The target was a DNA-binding ArsR family transcriptional regulator from Acidobacteriaceae.

Target sequence: MPRSQQALSLTQVHLISRAIADETRFQILELIYRDGPMIVGSISGQLSVTAATTSHHVRELARADLISVTKDRQYRLLTGRHSTWRAYLSRLSNLAGDAPPSQDSLQIAVAEHTCISGLPC

Starting nanobody, numbered sequentially along the chain: EVKLVESGGGLVQPGGSLRLSCAASGSISSAVIMGWYRQTPGKQRDLVADILSDGTTNYGDSVKGRFTISRDNTKNTVYLQMNSLKPEDTAVYYCWGFFSNGNIYWGQGTQVTVSS

Predicted starting complex, target first:
């Protein structure tokens, strides 16, 4: 059974789409997924954004369930919620009529066909 | 400074079991969260499991029900019991931890191969 159909509602898809529409917020999401787990302070340094801006975007990503935030004293640990991302990609792939593999990338591609944990290449 | 030392990887047949260990040596601070990621060649790393100091656990979808993470706070060690192993579980498994000193540490990785 494809699990993507049961994972996300249309409302959740909409929330995720809104969360990733901001260019800076998407860069933050990419950094967390690529280099995470990581602390909030690392983002400010790498992207040259203020702590206040970073905190705002982190809250929006957490609201969309794209990341988890674990607090310890003054530190906030950020981890990617890959299952959310994979479910989102599955909904978009279904909308596209089941043509997610491009004709030129199948041999080097990760297994995008049933990518569940939100692990893009 | 904290160093994470992994052990327990190896070759196992499908349906078999392995137990990974990760010990924090030289640790002078408490682990807030410890866990495991895995990576296959050409892919980004995948969450396997993590466990907080209060025992709260989180699992990746593909391993839920088959893998169990636990921790021994007296040894600053985390364990991953991997049951019902499948060829798809073949990967390098990396231990990591977030410690109360604000730092994140990664192990060197241990190979797990599930093959007949």
């Amino acid at each position: 059974m494809p699990r993507s159909q049961q994972a996300l509602s249309l409302t959740q898809v909409h929330l995720i789409s809104r969360a990733i529409a901001d260019e800076t917020r998407f860069q933050i999401l990419e950094l967390i997924y690529r280099d995470g787990p990581m602390i909030v302070g690392s983002i400010s340094g790498q992207l040259s954004v203020t702590a206040a801006t970073t905190s705002h975007h982190v809250r929006e990503l957490a609201r969309a369930d794209l990341i988890s935030v674990t607090k310890d004293r003054q530190y906030r640990l950020l981890t990617g919620r890959h299952s959310t991302w994979r479910a989102y990609l599955s909904r978009l792939s279904n909308l596209a009529g089941d043509a997610p593999p491009s004709q030129d990338s199948l041999q080097i591609a990760v297994a995008e066909h049933t990518c569940i944990s939100g692990l893009p290449c | 400074e904290v160093k994470l030392v992994e052990s327990g990887g190896g070759l196992v047949q499908p349906g078999g079991s392995l137990r990974l260990s990760c010990a924090a040596s030289g640790s002078i601070s408490s682990a807030v969260i410890m866990g495991w990621y895995r990576q296959t060649p050409g892919k980004q790393r995948d969450l396997v499991a993590d466990i907080l100091s209060d025992g709260t656990t989180n699992y990746g979808d593909s391993v839920k029900g088959r893998f169990t993470i636990s921790r021994d706070n007296t040894k600053n060690t985390v364990y991953l019991q991997m049951n019902s192993l499948k060829p798809e579980d073949t990967a390098v498994y990396y231990c990591w931890g977030f410690f109360s000193n604000g730092n994140i540490y990664w192990g060197q990785g241990t190979q797990v191969t599930v093959s007949s």

All structures and binding outcomes here were computed, with no affinity measurements behind them.

## Design 1

F98K with G102Y was predicted to weaken binding greatly. In the starting template, F98 of the binder's CDR3 loop lay against target I39, Y75 and L77, while G102 only grazed I39 and Y75. The variant could not be placed reliably on the target. Lysine may have brought a charge onto a greasy surface, or tyrosine may have crowded a spot that had held no side chain.

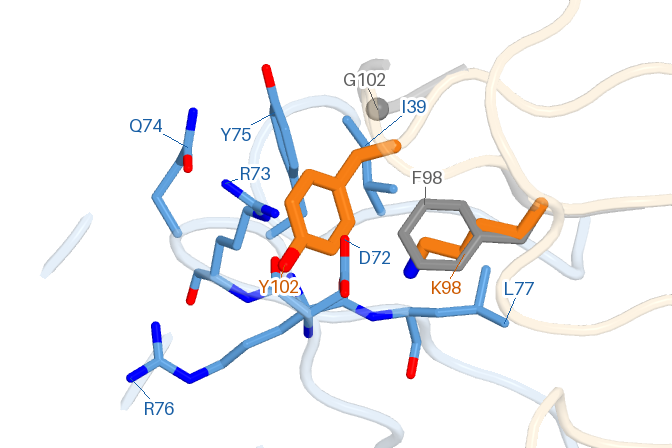
F98K and G102Y overlaid on the earlier pose near target I39, Y75 and L77, with old side chains gray, new ones orange and target residues blue. In every panel, a dashed line is a polar contact in that particular model; only those that persist from model to model count as bonds in the text.

## Design 2

If tested, W96Y with F98I was expected to come out far behind the template. Binder W96, also in CDR3, had covered target P37 and L77, beside the patch under F98. With both replaced, no dependable pose emerged. Isoleucine is hydrophobic, but it branches close to the backbone and lacks a flat ring, so greasiness alone may not have sufficed. The smaller ring at 96 could also have contributed.

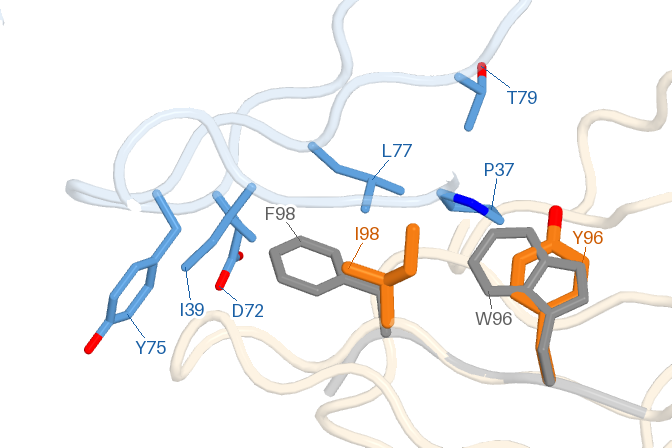
W96Y and F98I overlaid on the earlier pose near target P37, I39, Y75 and L77.

## Design 3

With I33G and G102T installed, the nanobody was modelled as a roughly equivalent binder. Position 33, in CDR1, only brushed target L77 as either residue, while T102 settled against target Y75. The pose shifted, bringing binder V32, R45 and L47 against target T70, D35 and H82, respectively. These added contacts brought no net gain, and the template stayed.

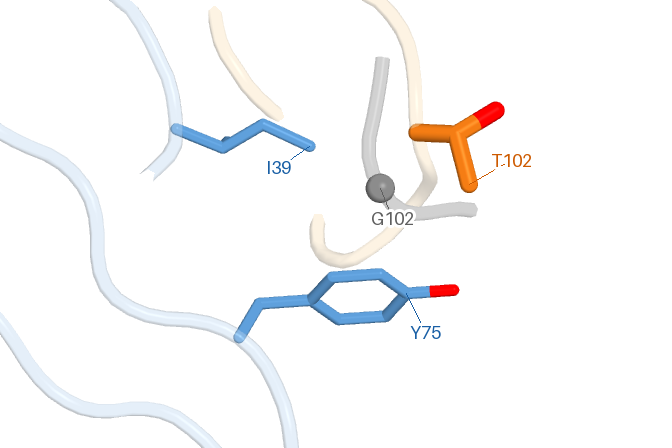
G102T beside target I39 and Y75.

## Design 4

F98P with N101Y weakened predicted binding. Proline kept only a faint touch on target L77, giving up the phenylalanine's hold on I39 and Y75. Binder Y101 leaned on target Y75 and made a backbone hydrogen bond to it, where asparagine had hardly reached. The pose moved, adding contacts elsewhere but breaking the hydrogen bond from binder R45 to the backbone of target R34. The gains apparently did not repay the loss of the ring at 98.

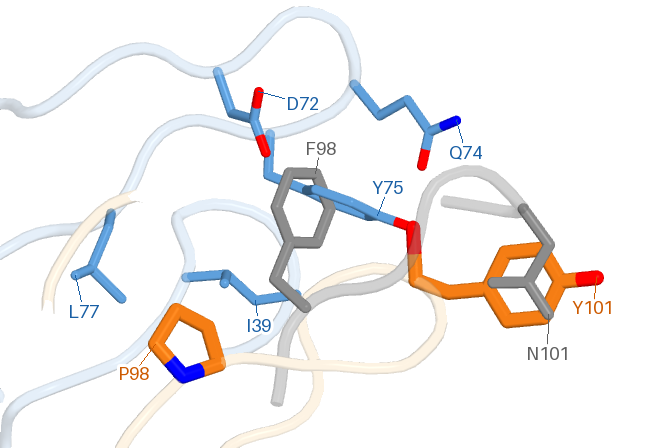
F98P and N101Y near target I39, Y75 and L77.

## Design 5

W96F with S100F was expected to fall far behind the template. Binder W96 had rested on target P37 and L77, and S100, in CDR3, had sat just within reach of target D72 and Y75. The variant found no convincing pose. A bulky ring replacing the small serine may have disturbed the loop, though its effect could not be separated from the edit at 96.

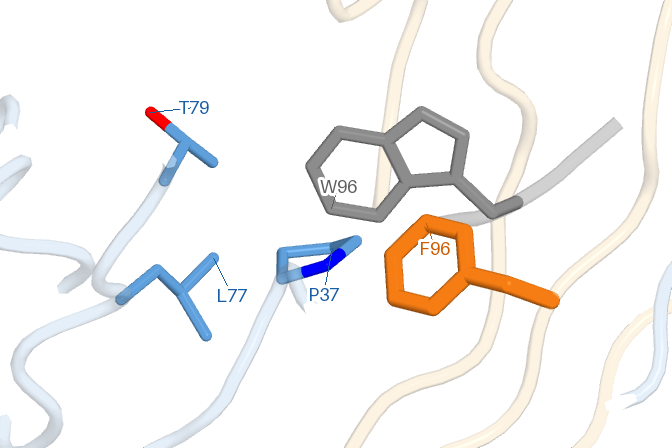
W96F near target P37, L77 and T79.

## Design 6

Carrying V32I and I104V, the nanobody was predicted to be an inferior binder. Position 32, in CDR1, met target D72 as either residue. In CDR3, I104 had pressed against target M38 and L77, whereas the shorter valine only skimmed P37 and L77. The pose shifted, and binder Q44 and R45 reached target V110 and I116. The thinner contact at 104 suggested that this position needed more hydrophobic reach than valine offered.

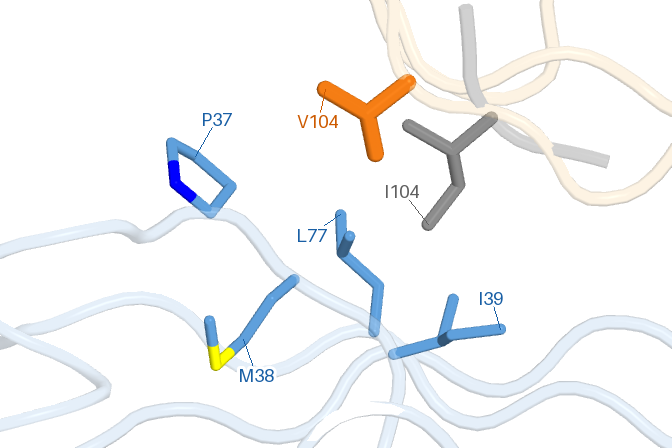
I104V near target P37, M38, I39 and L77.

## Design 7

W96Y with G102N strengthened predicted binding. Locally, little changed: Y96 covered target P37 and L77 as tryptophan had, and N102 stayed at the fringe of target I39 and Y75. The pose moved, however. Binder V32 gained target Y75 and binder I33 gained target D72 and L77, while binder R45 lost its hydrogen bonds to the backbone of target R34 and G36.

Closer seating of CDR1 may have explained the gain, but neither edit could be credited alone. Since W96Y was tolerated here, F98I became the likelier problem in design 2. Both edits were carried forward in the new template.

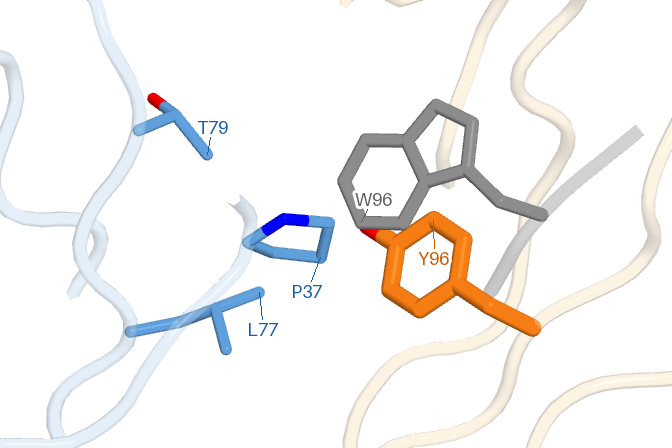
W96Y beside target P37, L77 and T79.

## Design 8

In a test, Y96F with F98W was expected to trail the template. The large tryptophan spread across target T70, D72, Y75, R76 and L77 but left I39, and F96 held target P37 without L77. The pose shifted, and despite some new contacts elsewhere, the CDR1 contacts gained in design 7 disappeared. Tryptophan may have been too bulky to let its neighbours sit closely.

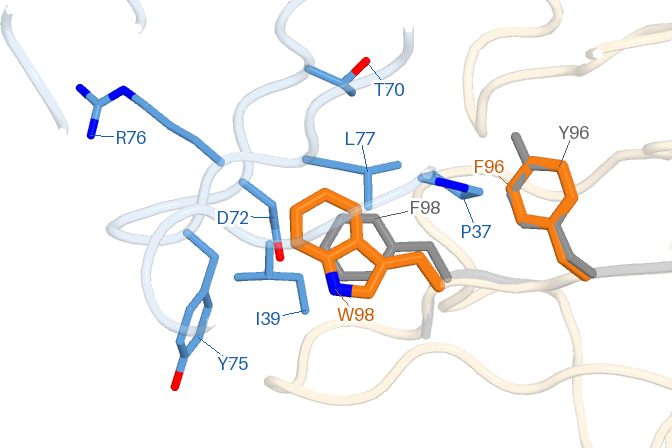
Y96F and F98W near target P37, Y75 and L77, with the old binder laid onto the new pose.

## Design 9

With F98V and S100P in place, the nanobody was predicted to be a far inferior binder. In the template, F98 covered target I39, Y75 and L77, and binder S100 made a backbone hydrogen bond to target Y75. No reliable pose remained. Valine was probably too short to replace the ring, and proline, which restricts the backbone and has no amide hydrogen, may have spoiled that bond.

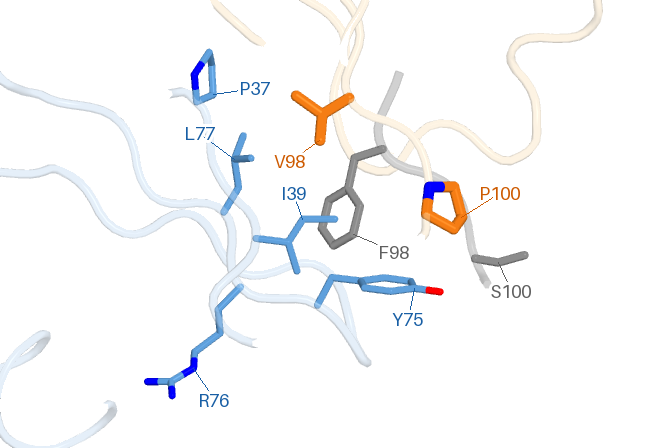
F98V and S100P near target I39, Y75 and L77.

## Design 10

Y96F with F98M improved predicted binding. F96 kept target P37 and L77, so the tyrosine hydroxyl was not needed for those contacts. M98 lay along target Y75, R76 and L77, giving up I39, and binder W106 gained target G36.

This design differed from design 8 only at 98, so methionine was favoured over tryptophan there. Its long, flexible side chain presumably fitted without displacing the rest of the binder. An aromatic ring was evidently not essential. The template now carried F96, M98 and N102.

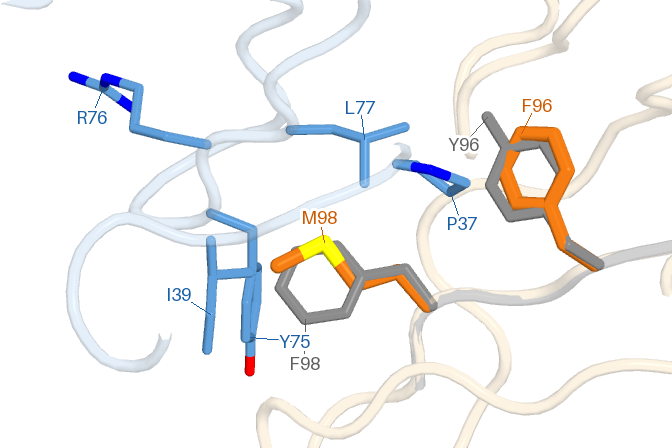
Y96F and F98M near target P37, Y75, R76 and L77, with the old binder laid onto the new pose.

## Design 11

S53I with I104E was expected to finish far behind the template. Binder S53, in CDR2, had hydrogen-bonded to target D72, including through the backbone, and I104 had nestled among target P37, M38, I39 and L77. The variant could not be positioned with any certainty. Isoleucine removed a hydroxyl suited to aspartate, while glutamate brought a charge to a nonpolar patch. Either mismatch might have been enough.

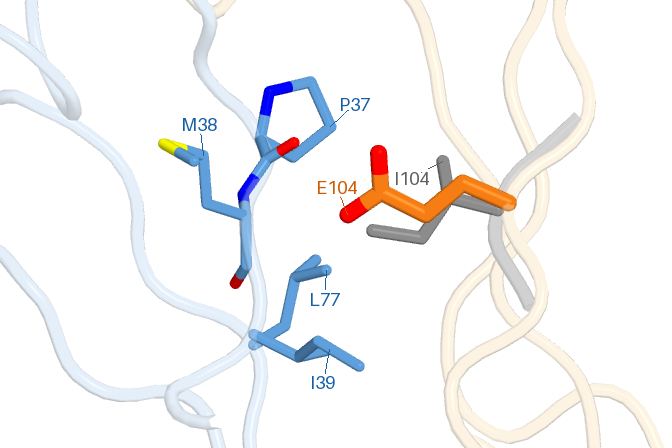
I104E overlaid on the earlier pose near target P37, M38, I39 and L77.

## Design 12

With D50E and I104R installed, the nanobody was modelled as a much poorer binder. E50, in CDR2, hydrogen-bonded to target T79, whereas aspartate had only skirted T70 and L77. R104 left the isoleucine's hydrophobic patch to lie against target D35 and hydrogen-bond to the backbone of target G36.

In the shifted pose, binder D46 gained a salt bridge with target R86, while binder V32 and I33 traded target Y75 and D72 for L77 and P37. The new polar bonds apparently could not make up for the lost nonpolar contact at 104.

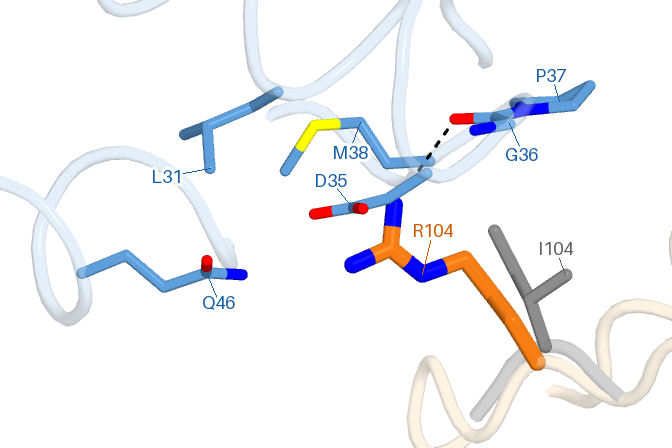
I104R near target D35, G36, P37 and M38, with the old binder laid onto the new pose.

## Design 13

I28V with M98Y strengthened predicted binding. Position 28, in CDR1, had no lasting contact with the target before or after. Y98 kept target Y75 and L77 and exchanged R76 for I39, restoring the footprint that phenylalanine had made. Binder D46 also gained a salt bridge with target R86.

Tyrosine's flat ring plausibly suited this patch, although an indirect effect of V28 could not be excluded. Both edits joined the template.

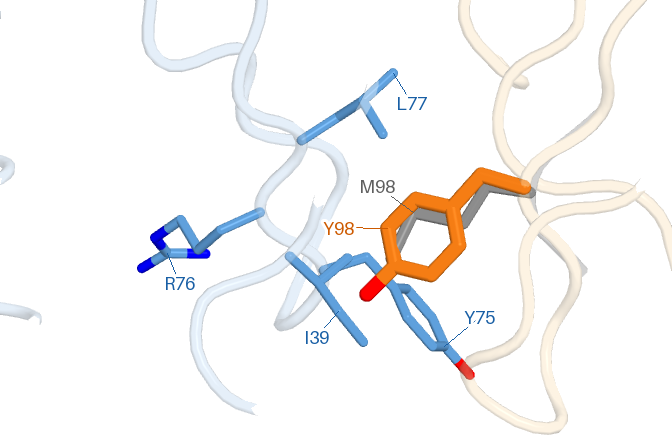
M98Y beside target I39, Y75, R76 and L77.

## Design 14

If tested, L52V with I104L was expected to come out about level with the template. L104 met target P37, M38 and L77 just as isoleucine had, consistent with a need for hydrophobic bulk more than an exact shape. In CDR2, the shorter V52 kept target D72 but lost T70, which binder D50 then touched and hydrogen-bonded to. The salt bridge from binder D46 to target R86 disappeared. Gains and losses seemed to balance, and the template was retained.

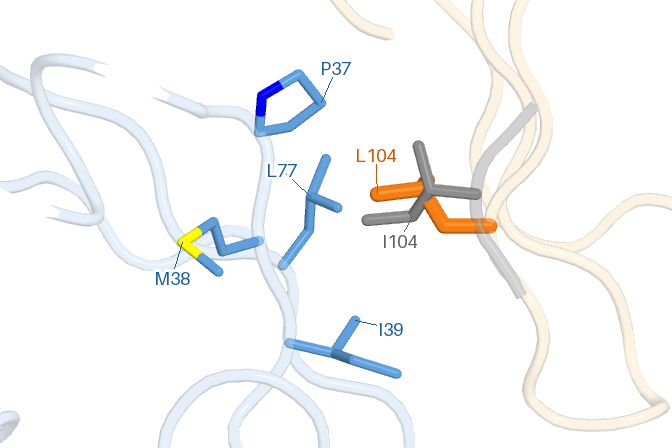
I104L beside target P37, M38, I39 and L77.

## Design 15

Carrying V32R and I104D, the nanobody was predicted to be a far inferior binder. Binder V32 had rested against target D72 and Y75, and I104 against target P37, M38 and L77. No trustworthy pose was found. Arginine might in principle have paired with target D72, but it was much larger than valine. Aspartate, like glutamate and arginine before it, probably suited the nonpolar surroundings of 104 poorly.

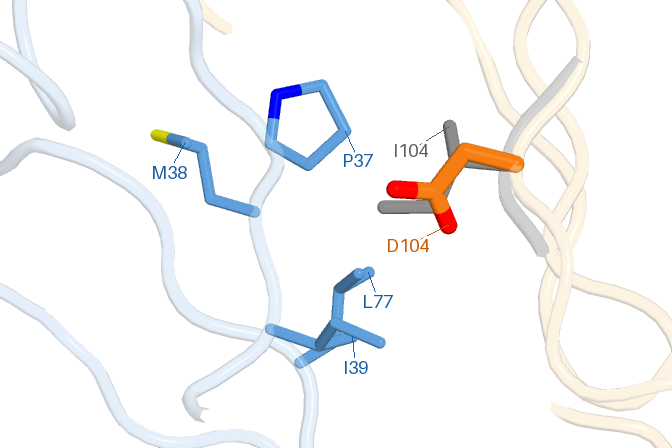
I104D overlaid on the earlier pose near target P37, M38, I39 and L77.

## Design 16

Y98V with N102G sharply weakened predicted binding. V98 reached only target Y75, losing I39 and L77, while position 102 remained marginal as either residue. Binder I104 also lost target L77. In the framework, binder D46 and D61 lost their hydrogen bonds to target H82 and S83, though binder Q44 came against H82. As in design 9, valine seemed too small at 98, but the return to a flexible glycine may have added to the damage.

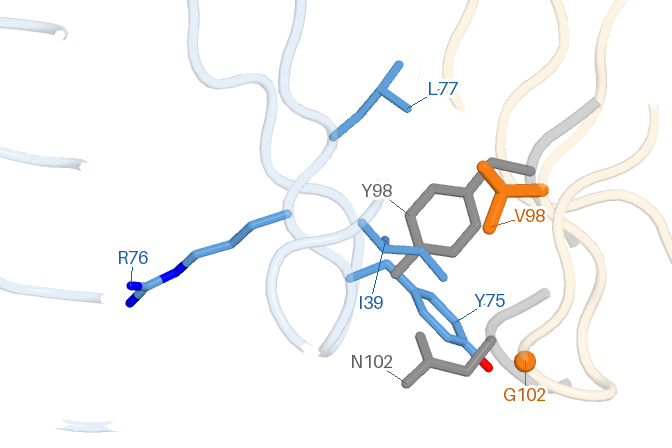
Y98V and N102G near target I39, Y75 and L77.

## Design 17

F96Y with N102S was expected to land far behind the template. Binder F96 had covered target P37 and L77, and N102 had lightly touched target I39 and Y75. The variant yielded no credible pose. The contacts did not explain so large a loss, since Y96 had served in design 7. Tyrosine at 96 may have been incompatible with Y98, or asparagine may have supported the loop's shape.

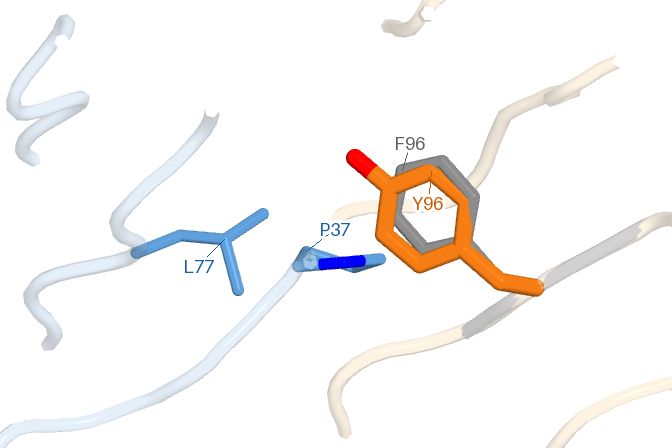
F96Y overlaid on the earlier pose near target P37 and L77.

## What the predictions favoured

Design 13 was the best overall. It differed from the start by I28V, W96F, F98Y and G102N, had a confidently modelled interface, and was predicted to bind far better.

Final sequence: EVKLVESGGGLVQPGGSLRLSCAASGSVSSAVIMGWYRQTPGKQRDLVADILSDGTTNYGDSVKGRFTISRDNTKNTVYLQMNSLKPEDTAVYYCFGYFSNNNIYWGQGTQVTVSS

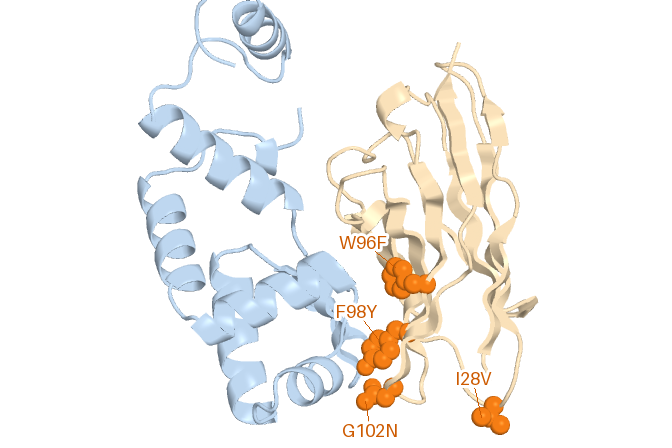
The final complex, with the target pale blue, the binder pale orange and side chains that differ from the start as orange spheres.

The predictions favoured a CDR3 that covered the largely nonpolar target surface of P37, M38, I39, Y75 and L77. Binder position 96 did well with an aromatic ring, ultimately phenylalanine, although the result depended on accompanying edits. Position 98 suited tyrosine, with methionine and phenylalanine also workable, and 104 suited isoleucine or leucine. Asparagine at 102 appeared in every improved design despite making little contact.

Around this core, the favoured design placed hydrophobic V32, I33 and L52 along target T70, D72, Y75 and L77, with binder S53 hydrogen-bonding to target D72. Its aromatic framework residues Y37 and W106 covered target G36 and P37, while its acidic D46 and D61 engaged the target helix bearing H82, S83 and R86.

The predictions argued against charge or a shorter side chain at 104, against lysine, proline, valine, isoleucine or tryptophan at 98, and against phenylalanine or proline at 100. Because edits came in pairs, most of these preferences remained inferences. Extra contacts elsewhere generally failed to compensate when the hydrophobic core was disturbed.